The surface our nanobody covers is a patchwork of loops and helices, with several glutamates, a lysine and a handful of hydrophobic side chains. It belongs to a YbaK/aminoacyl-tRNA synthetase-associated domain-containing protein.

Here is the target: MEVFEEIRKRLASKGIPFKTMTHEPVFTSEEAARVRGTTLESGAKAMVLRSGGKFYMFVISAAKKIDMRKAKKILGTKSLSFATPEEVFQNCHCEIGAVPPFGDLFGLEVFVDESVAGQETMNFNAGRHDTSMQMESKDYLKVVKHRLSSFSE

And here is the starting binder: QVKLEESGGGLVQAGGSLRLSCAASERIQSGSLMAWFRQAPGAEREFVAVITWLSGTTYYADSVKGRFTISRDNAKVTVYLQMNNLKREDTAVYFCAVIDTNDFDVKPENFDYWGQGTQVTVSS

Folding the sequences together gives this model.
């Protein structure tokens, strides 16, 4: 699966405007914001979590940290951990740091934090550390099956 | 839990070269990153270079671009840092690290496993 192409095809088929950018590989949220010329807050991180052999995607602003206690309550579980790098690769076909917030492409249930929904636009790595995509947050919420929640610290 | 062991440090004249190695005690996960950091006396630990374990994508701090090369040998579970044209300001303890979580910013606070460090001293 070529993750970037699958996202691009989905957005194009629905007539949703988006921008793409190729840049030097970036490995921090601040560096990503700098090369994109965007705010840190508008960066979206797709974090893959595991509970009981099942995987979930939690999408949060790059300016926030996930509150694991809140995430456990949302899932109704006592056991929740970050997926390992290998589990992320197996589910999403991406190395860590390159996972886009399109968990439904991977068969993952998606939870979106209010910190993302509160931004006019969102920016994310699209399957590679050197490739970014930007779209309106309202459009993202229409095209990605999700549950809107609050799980930032 | 993975253990990391650096080697290859030492004393070298300015303009010279050194090659650092970092051997991991067990297999590195396919989606993971390995990085080199360094710490000069009285300074905070700073980023040097990173490599993605599966794809081999690399990134370097501006201060070392063009002089340092990170690489890995998947079979030996080892990451390398080739340091050429060394300068006095490269004098530091060099640490390798591996990221174990998918909170992926390549910053010291996001790495759970560190080697003990190897001293690099560049003489004038």
């Amino acid at each position: 699966m070529e993750v970037f192409e699958e996202i691009r095809k989905r957005l194009a088929s629905k007539g949703i405007p988006f921008k793409t950018m190729t840049h030097e590989p970036v490995f921090t949220s601040e560096e990503a914001a700098r090369v994109r010329g965007t705010t840190l807050e508008s960066g979206a991180k797709a974090m893959v979590l595991r509970s009981g052999g099942k995987f979930y995607m939690f999408v949060i602003s790059a300016a926030k940290k996930i509150d694991m206690r809140k995430a456990k309550k949302i899932l109704g579980t006592k056991s929740l951990s970050f997926a390992t790098p290998e589990e992320v690769f197996q589910n999403c076909h991406c190395e860590i740091g390159a996972v886009p917030p399109f968990g439904d492409l991977f068969g993952l249930e998606v939870f979106v934090d209010e910190s993302v929904a509160g931004q006019e636009t969102m920016n994310f790595n699209a399957g590679r550390h050197d490739t970014s995509m930007q779209m309106e947050s309202k459009d993202y919420l229409k095209v990605v099956k999700h549950r809107l929640s609050s799980f930032s610290e | 839990q993975v253990k990391l062991e650096e080697s290859g440090g030492g004393l070298v004249q300015a303009g010279g070269s050194l090659r650092l190695s970092c051997a991991a005690s067990e297999r590195i996960q396919s989606g993971s990153l390995m990085a080199w950091f360094r710490q000069a006396p009285g300074a905070e630990r700073e980023f040097v270079a990173v490599i993605t374990w599966l794809s081999g994508t690399t990134y370097y701090a501006d201060s070392v671009k063009g002089r340092f090369t990170i690489s890995r040998d998947n079979a030996k579970v080892t990451v390398y840092l080739q340091m050429n044209n060394l300068k006095r300001e490269d004098t530091a303890v060099y640490f390798c690290a591996v990221i174990d979580t998918n909170d992926f910013d390549v910053k010291p606070e996001n790495f759970d496993y560190w080697g003990q460090g190897t001293q690099v001293t560049v003489s004038s």

Every structure and outcome here is a model's prediction, not a measurement. Numbering runs sequentially along each chain, without an antibody scheme. Each variant is built on the incumbent, the best design so far.

We begin in the binder's CDR2, where glutamine in place of Val50 may make it less potent, the model predicts. Both side chains rest against target Phe27, but binder Leu54 loses its backbone hydrogen bond to target Glu95. A polar amide probably suits that ring less well.

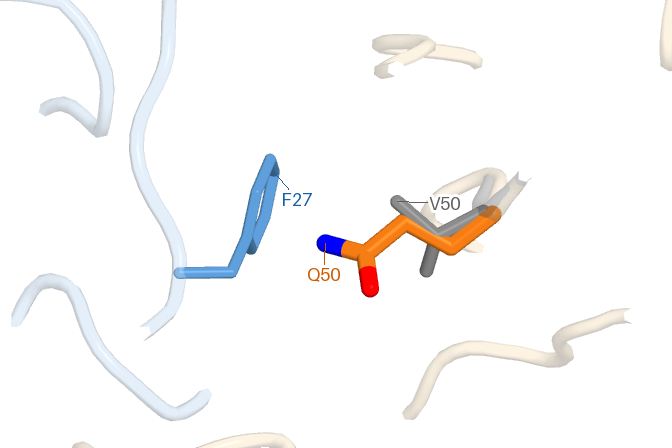
Glutamine (orange) in place of Val50 (gray), with target Phe27 in blue. Only one of the repeated predictions is pictured each time, with dashes for its possible hydrogen bonds; only those that persist from model to model count as bonds in the text.

In CDR1, arginine in place of Ser30 makes the predicted interaction stronger. Serine hardly reaches the target; arginine lies against target Phe89 and forms a salt bridge with target Glu86, which also accepts a backbone hydrogen bond. Binder Arg27 gives up its own bridge to that glutamate, so the gain may come from combining charge with packing. We keep Arg30.

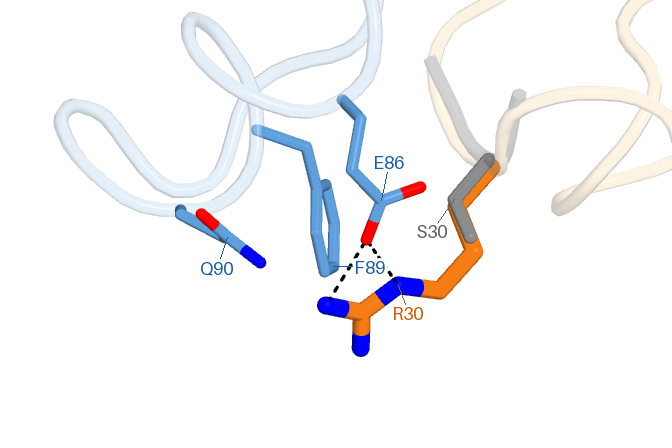
Arginine in place of Ser30, with target Glu86, Phe89 and Gln90.

Glutamate in place of Arg27 comes out about neutral for predicted binding. Neither residue holds a lasting contact with the target now, which is probably why the charge reversal is tolerated. The incumbent stays.

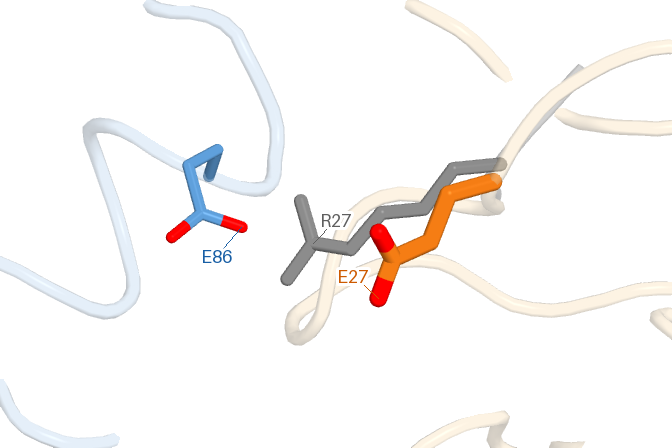
Glutamate in place of Arg27, with target Glu86.

Asparagine in place of Gln29, with tyrosine in place of Gly31, is expected to weaken the complex. The shorter amide loses hydrogen bonds to target Thr84 and Glu86. Tyrosine leans on the helix carrying target Phe89, but glycine's backbone bond to target Ile96 goes, as does binder Arg30's salt bridge. Either substitution could be responsible.

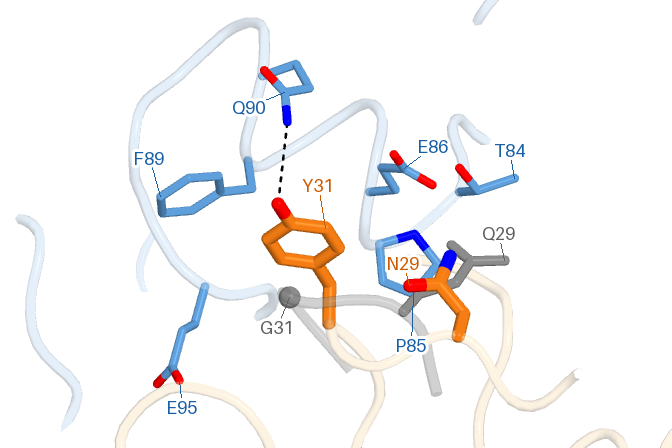
Asparagine in place of Gln29 and tyrosine in place of Gly31, with target Thr84, Pro85, Glu86 and Phe89.

Lysine in place of Gln29, with serine in place of Arg30, greatly weakens modelled binding. Lysine touches target Glu86 without bridging to it, serine surrenders arginine's hold there, and binder Gly31 and Ser32 lose contacts too. Undoing our earlier gain plausibly explains part of this.

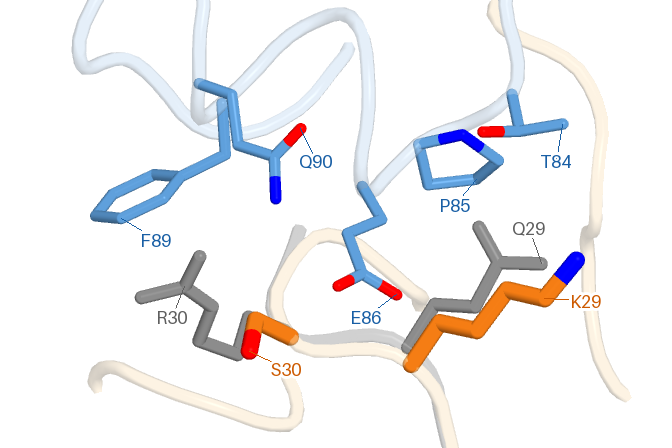
Lysine in place of Gln29 and serine in place of Arg30, with target Thr84, Glu86 and Phe89.

Phenylalanine in place of Leu33, with glycine in place of Asn102, is predicted to make the binder more potent. The ring keeps leucine's contacts with target Phe27 and Ile96 and reaches target His129. Glycine gives up hydrogen bonds to the target backbone at Val48 and Ala83, yet nearby in CDR3, Phe104 gains packing against target Lys45 and Met47, and binder Asp105 bridges to that lysine. Better filling or a freer loop could explain the gain. Both substitutions go forward.

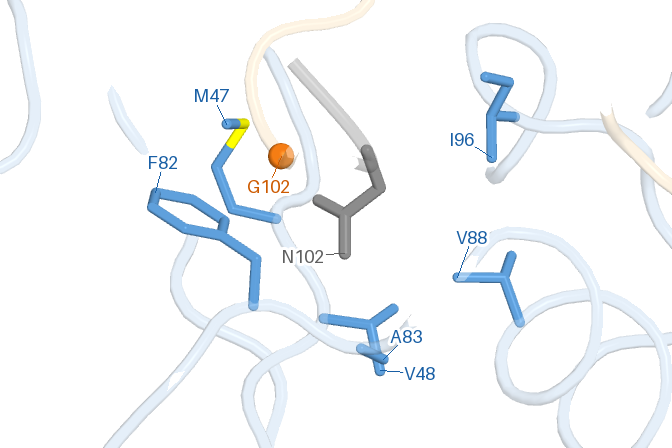
Glycine in place of Asn102, with target Met47, Val48, Phe82 and Ala83.

Against this incumbent, asparagine in place of Gln29, with methionine in place of Ile99, makes the computed interaction much weaker. Methionine still meets target Ile96, while asparagine again lacks glutamine's hydrogen bonds. The binder also loses Gly31's backbone bond and Asp105's salt bridge. We cannot divide the blame.

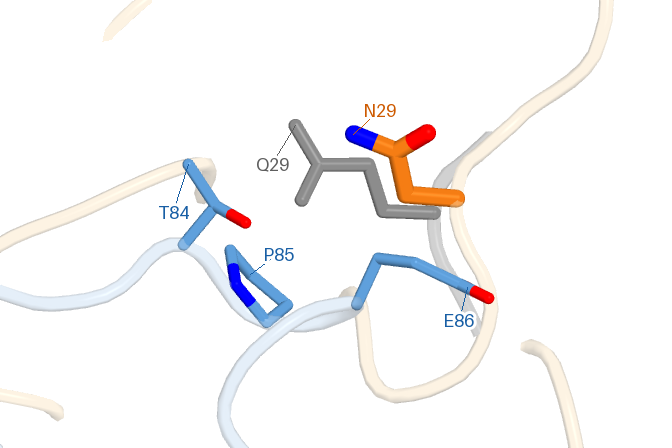
Asparagine in place of Gln29, with target Thr84, Pro85 and Glu86.

Lysine in place of Tyr59 is favorable for predicted binding. Tyrosine hydrogen-bonds to target Glu31; lysine instead forms a salt bridge with target Glu24 and bonds to the backbone of target Pro25, while staying against target Phe27. A hydrocarbon stem with a positive tip seems well matched to a ring bordered by acids. Lys59 joins the incumbent.

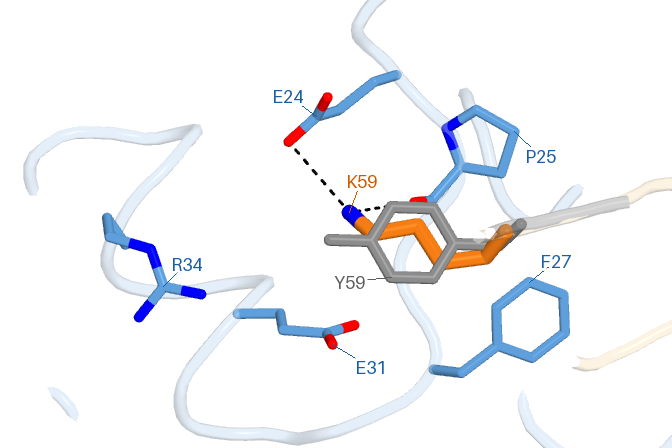
Lysine in place of Tyr59, with target Glu24, Pro25, Phe27 and Glu31.

Phenylalanine in place of Lys107 is expected to loosen the complex. Contact with target Thr28 survives, but a neutral ring cannot replace the salt bridge to target Glu30, and binder Asp103 loses its bridge to target Lys45. Lost charge pairing is the likely cost.

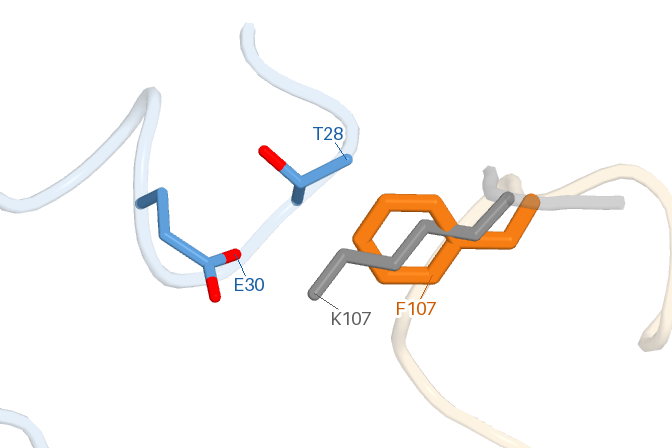
Phenylalanine in place of Lys107, with target Thr28 and Glu30.

Methionine in place of Arg30 weakens computed binding. It preserves the packing against target Phe89 but not the salt bridge to target Glu86. Binder Arg27 resumes that pairing without rescuing the variant, which suggests that it matters where the charge comes from.

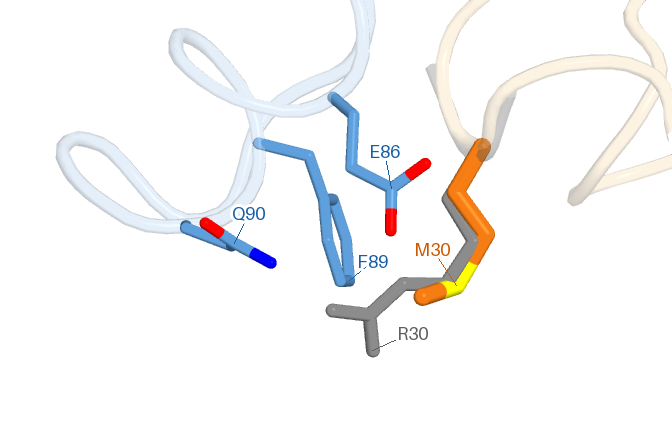
Methionine in place of Arg30, with target Glu86, Phe89 and Gln90.

Histidine in place of Asp105 may, by prediction, leave the binder less potent. It retains the hydrogen bonds to target Ser29 and removes a negative charge close to target Glu30. But target Lys45 loses its bridges to this position and to binder Asp103, along with the packing of binder Phe104. Holding that lysine apparently outweighs relieving the repulsion.

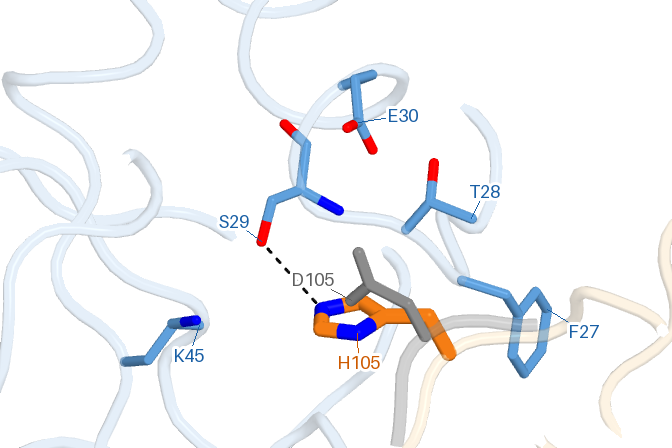
Histidine in place of Asp105, with target Ser29, Glu30 and Lys45.

Glutamate in place of Gly31, with isoleucine in place of Phe104, makes the modelled interaction far weaker. Glutamate sets a negative charge beside target Glu86, and the backbone bond to target Ile96 disappears. Isoleucine finds no stable partner where the ring covered target Lys45, Met47, Ile96 and Gly97. Both changes look costly, though neither is tested alone.

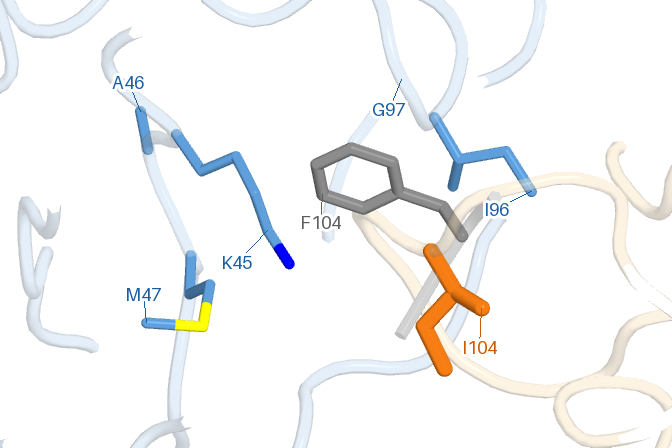
Isoleucine in place of Phe104, with target Lys45, Met47, Ile96 and Gly97.

Glycine in place of Ser55, with isoleucine in place of Val106, is strongly unfavorable for predicted binding. Glycine removes the hydroxyl that bonds to target Glu95. Isoleucine keeps valine's contacts with target Phe27, but binder Asp105 lets go of target Lys45, and binder Lys107 of target Thr28. Perhaps the added bulk nudges CDR3, although the missing hydroxyl could matter as much.

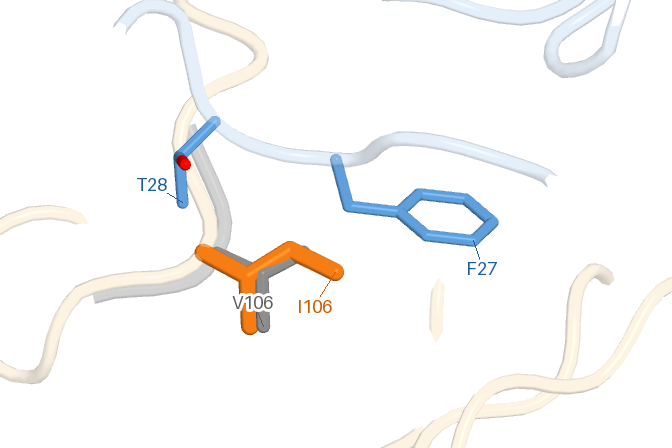
Isoleucine in place of Val106, with target Phe27 and Thr28.

Glycine in place of Phe33, with leucine in place of Phe104, is expected to weaken the complex severely. Glycine abandons target Phe27, Ile96 and His129; leucine touches target Phe27 instead of the patch around target Met47. Binder Ile99 also leaves target Ile96, so the hydrophobic center appears hollowed out.

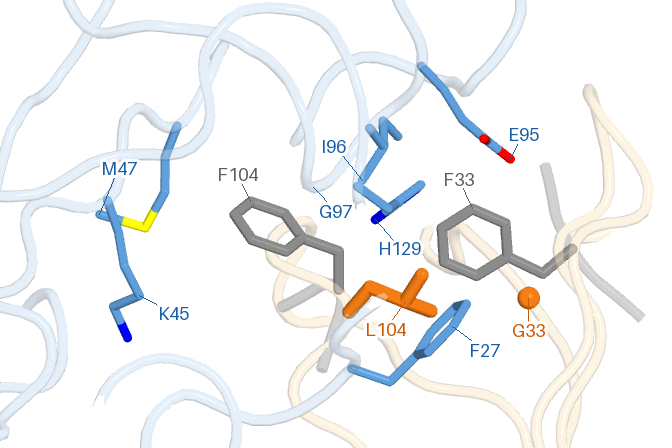
Glycine in place of Phe33 and leucine in place of Phe104, with target Phe27, Met47, Ile96 and His129.

Serine in place of Val50, with isoleucine in place of Lys59, sharply weakens predicted binding. Both still touch target Phe27, but isoleucine cannot make lysine's polar links to target Glu24 and Pro25, and binder Asp103 and Phe104 lose contacts. Serine, like glutamine earlier, may be too polar here, though its share is unknown.

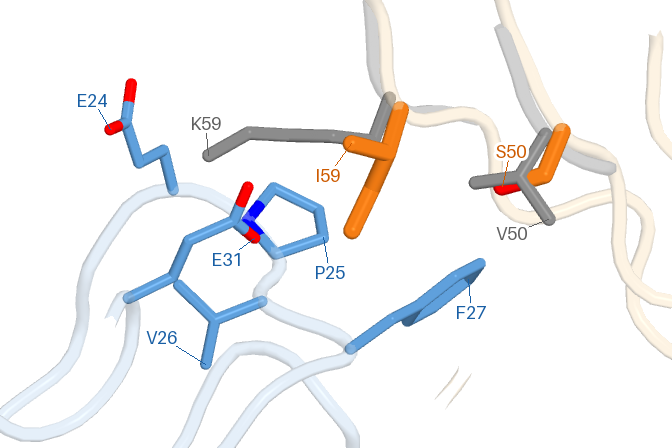
Serine in place of Val50 and isoleucine in place of Lys59, with target Glu24, Pro25, Val26 and Phe27.

Tryptophan in place of Arg30, with valine in place of Thr101, is predicted to render the binder far less potent. Tryptophan covers target Glu86 and Phe89 without arginine's salt bridge or backbone bonds, and binder Gln29 loses its hydrogen bonds. Position 101 only grazes the target either way, so suspicion falls on tryptophan, without proof.

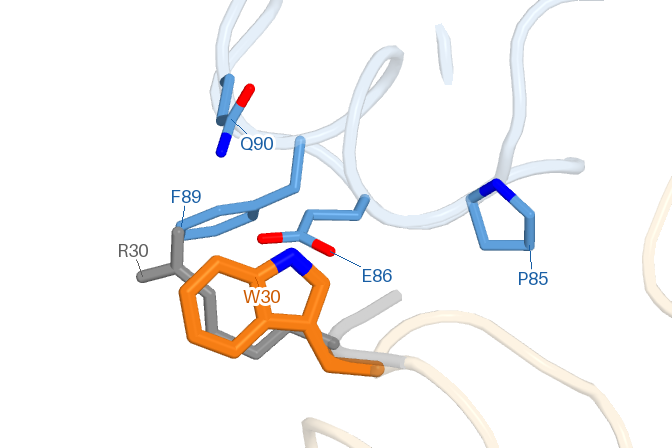
Tryptophan in place of Arg30, with target Pro85, Glu86 and Phe89.

Isoleucine in place of Gln29 makes the computed interaction neither clearly stronger nor weaker. Glutamine's contacts with target Thr84, Pro85 and Glu86 vanish, as do binder Gly31's backbone bond and some of binder Arg30's contacts. New contacts from binder Leu54 to target Glu95, and from binder Phe104 to target Pro85, may compensate. We keep glutamine, but its lost bonds alone may not explain the earlier setbacks.

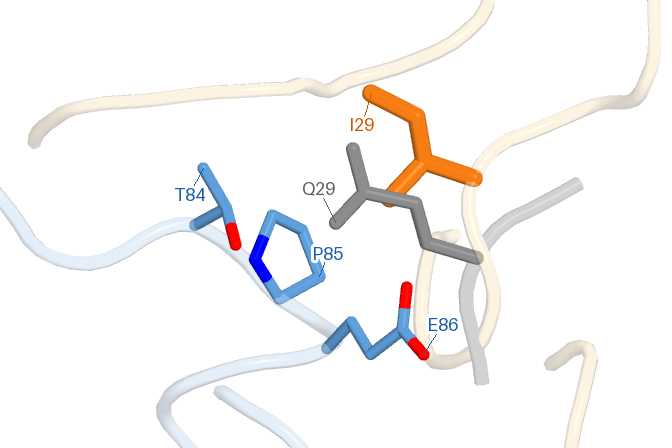
Isoleucine in place of Gln29, with target Thr84, Pro85 and Glu86.

Our best design therefore carries Arg30, Phe33, Lys59 and Gly102. It is predicted to bind far better than the start, with a confidently modelled interface.

Here is its sequence: QVKLEESGGGLVQAGGSLRLSCAASERIQRGSFMAWFRQAPGAEREFVAVITWLSGTTKYADSVKGRFTISRDNAKVTVYLQMNNLKREDTAVYFCAVIDTGDFDVKPENFDYWGQGTQVTVSS

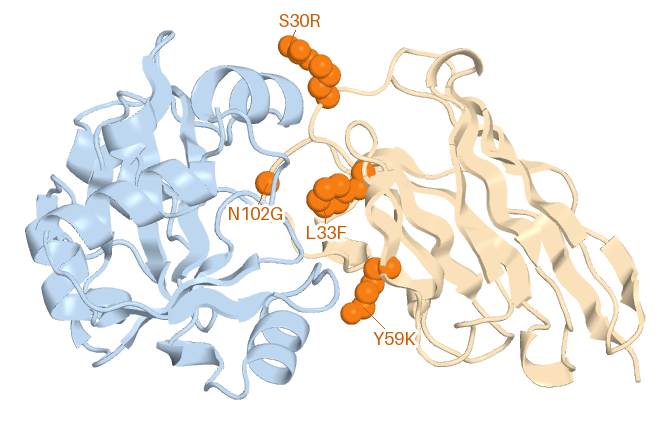
The final complex, with the target pale blue, the binder pale orange and the changed side chains as orange spheres.

So what does this target want? The predictions favor a hydrophobic center, with binder Phe33, Val50 and Val106 around target Phe27, and binder Phe104 over target Met47 and Ile96. Phe33 earns its place only together with a flexible Gly102. Around that center they favor complementary charges: binder Arg30 for target Glu86, binder Lys59 for target Glu24, binder Lys107 for target Glu30, and binder Asp103 and Asp105 for target Lys45. The best design also keeps Gly31 small and Ser55's hydroxyl on target Glu95.

Binder positions 27 and 29 show some tolerance. Elsewhere, the predictions discourage trading those salt bridges for uncharged bulk, putting a polar side chain at binder position 50 and, on the evidence of paired substitutions, shrinking the binder's central aromatic rings.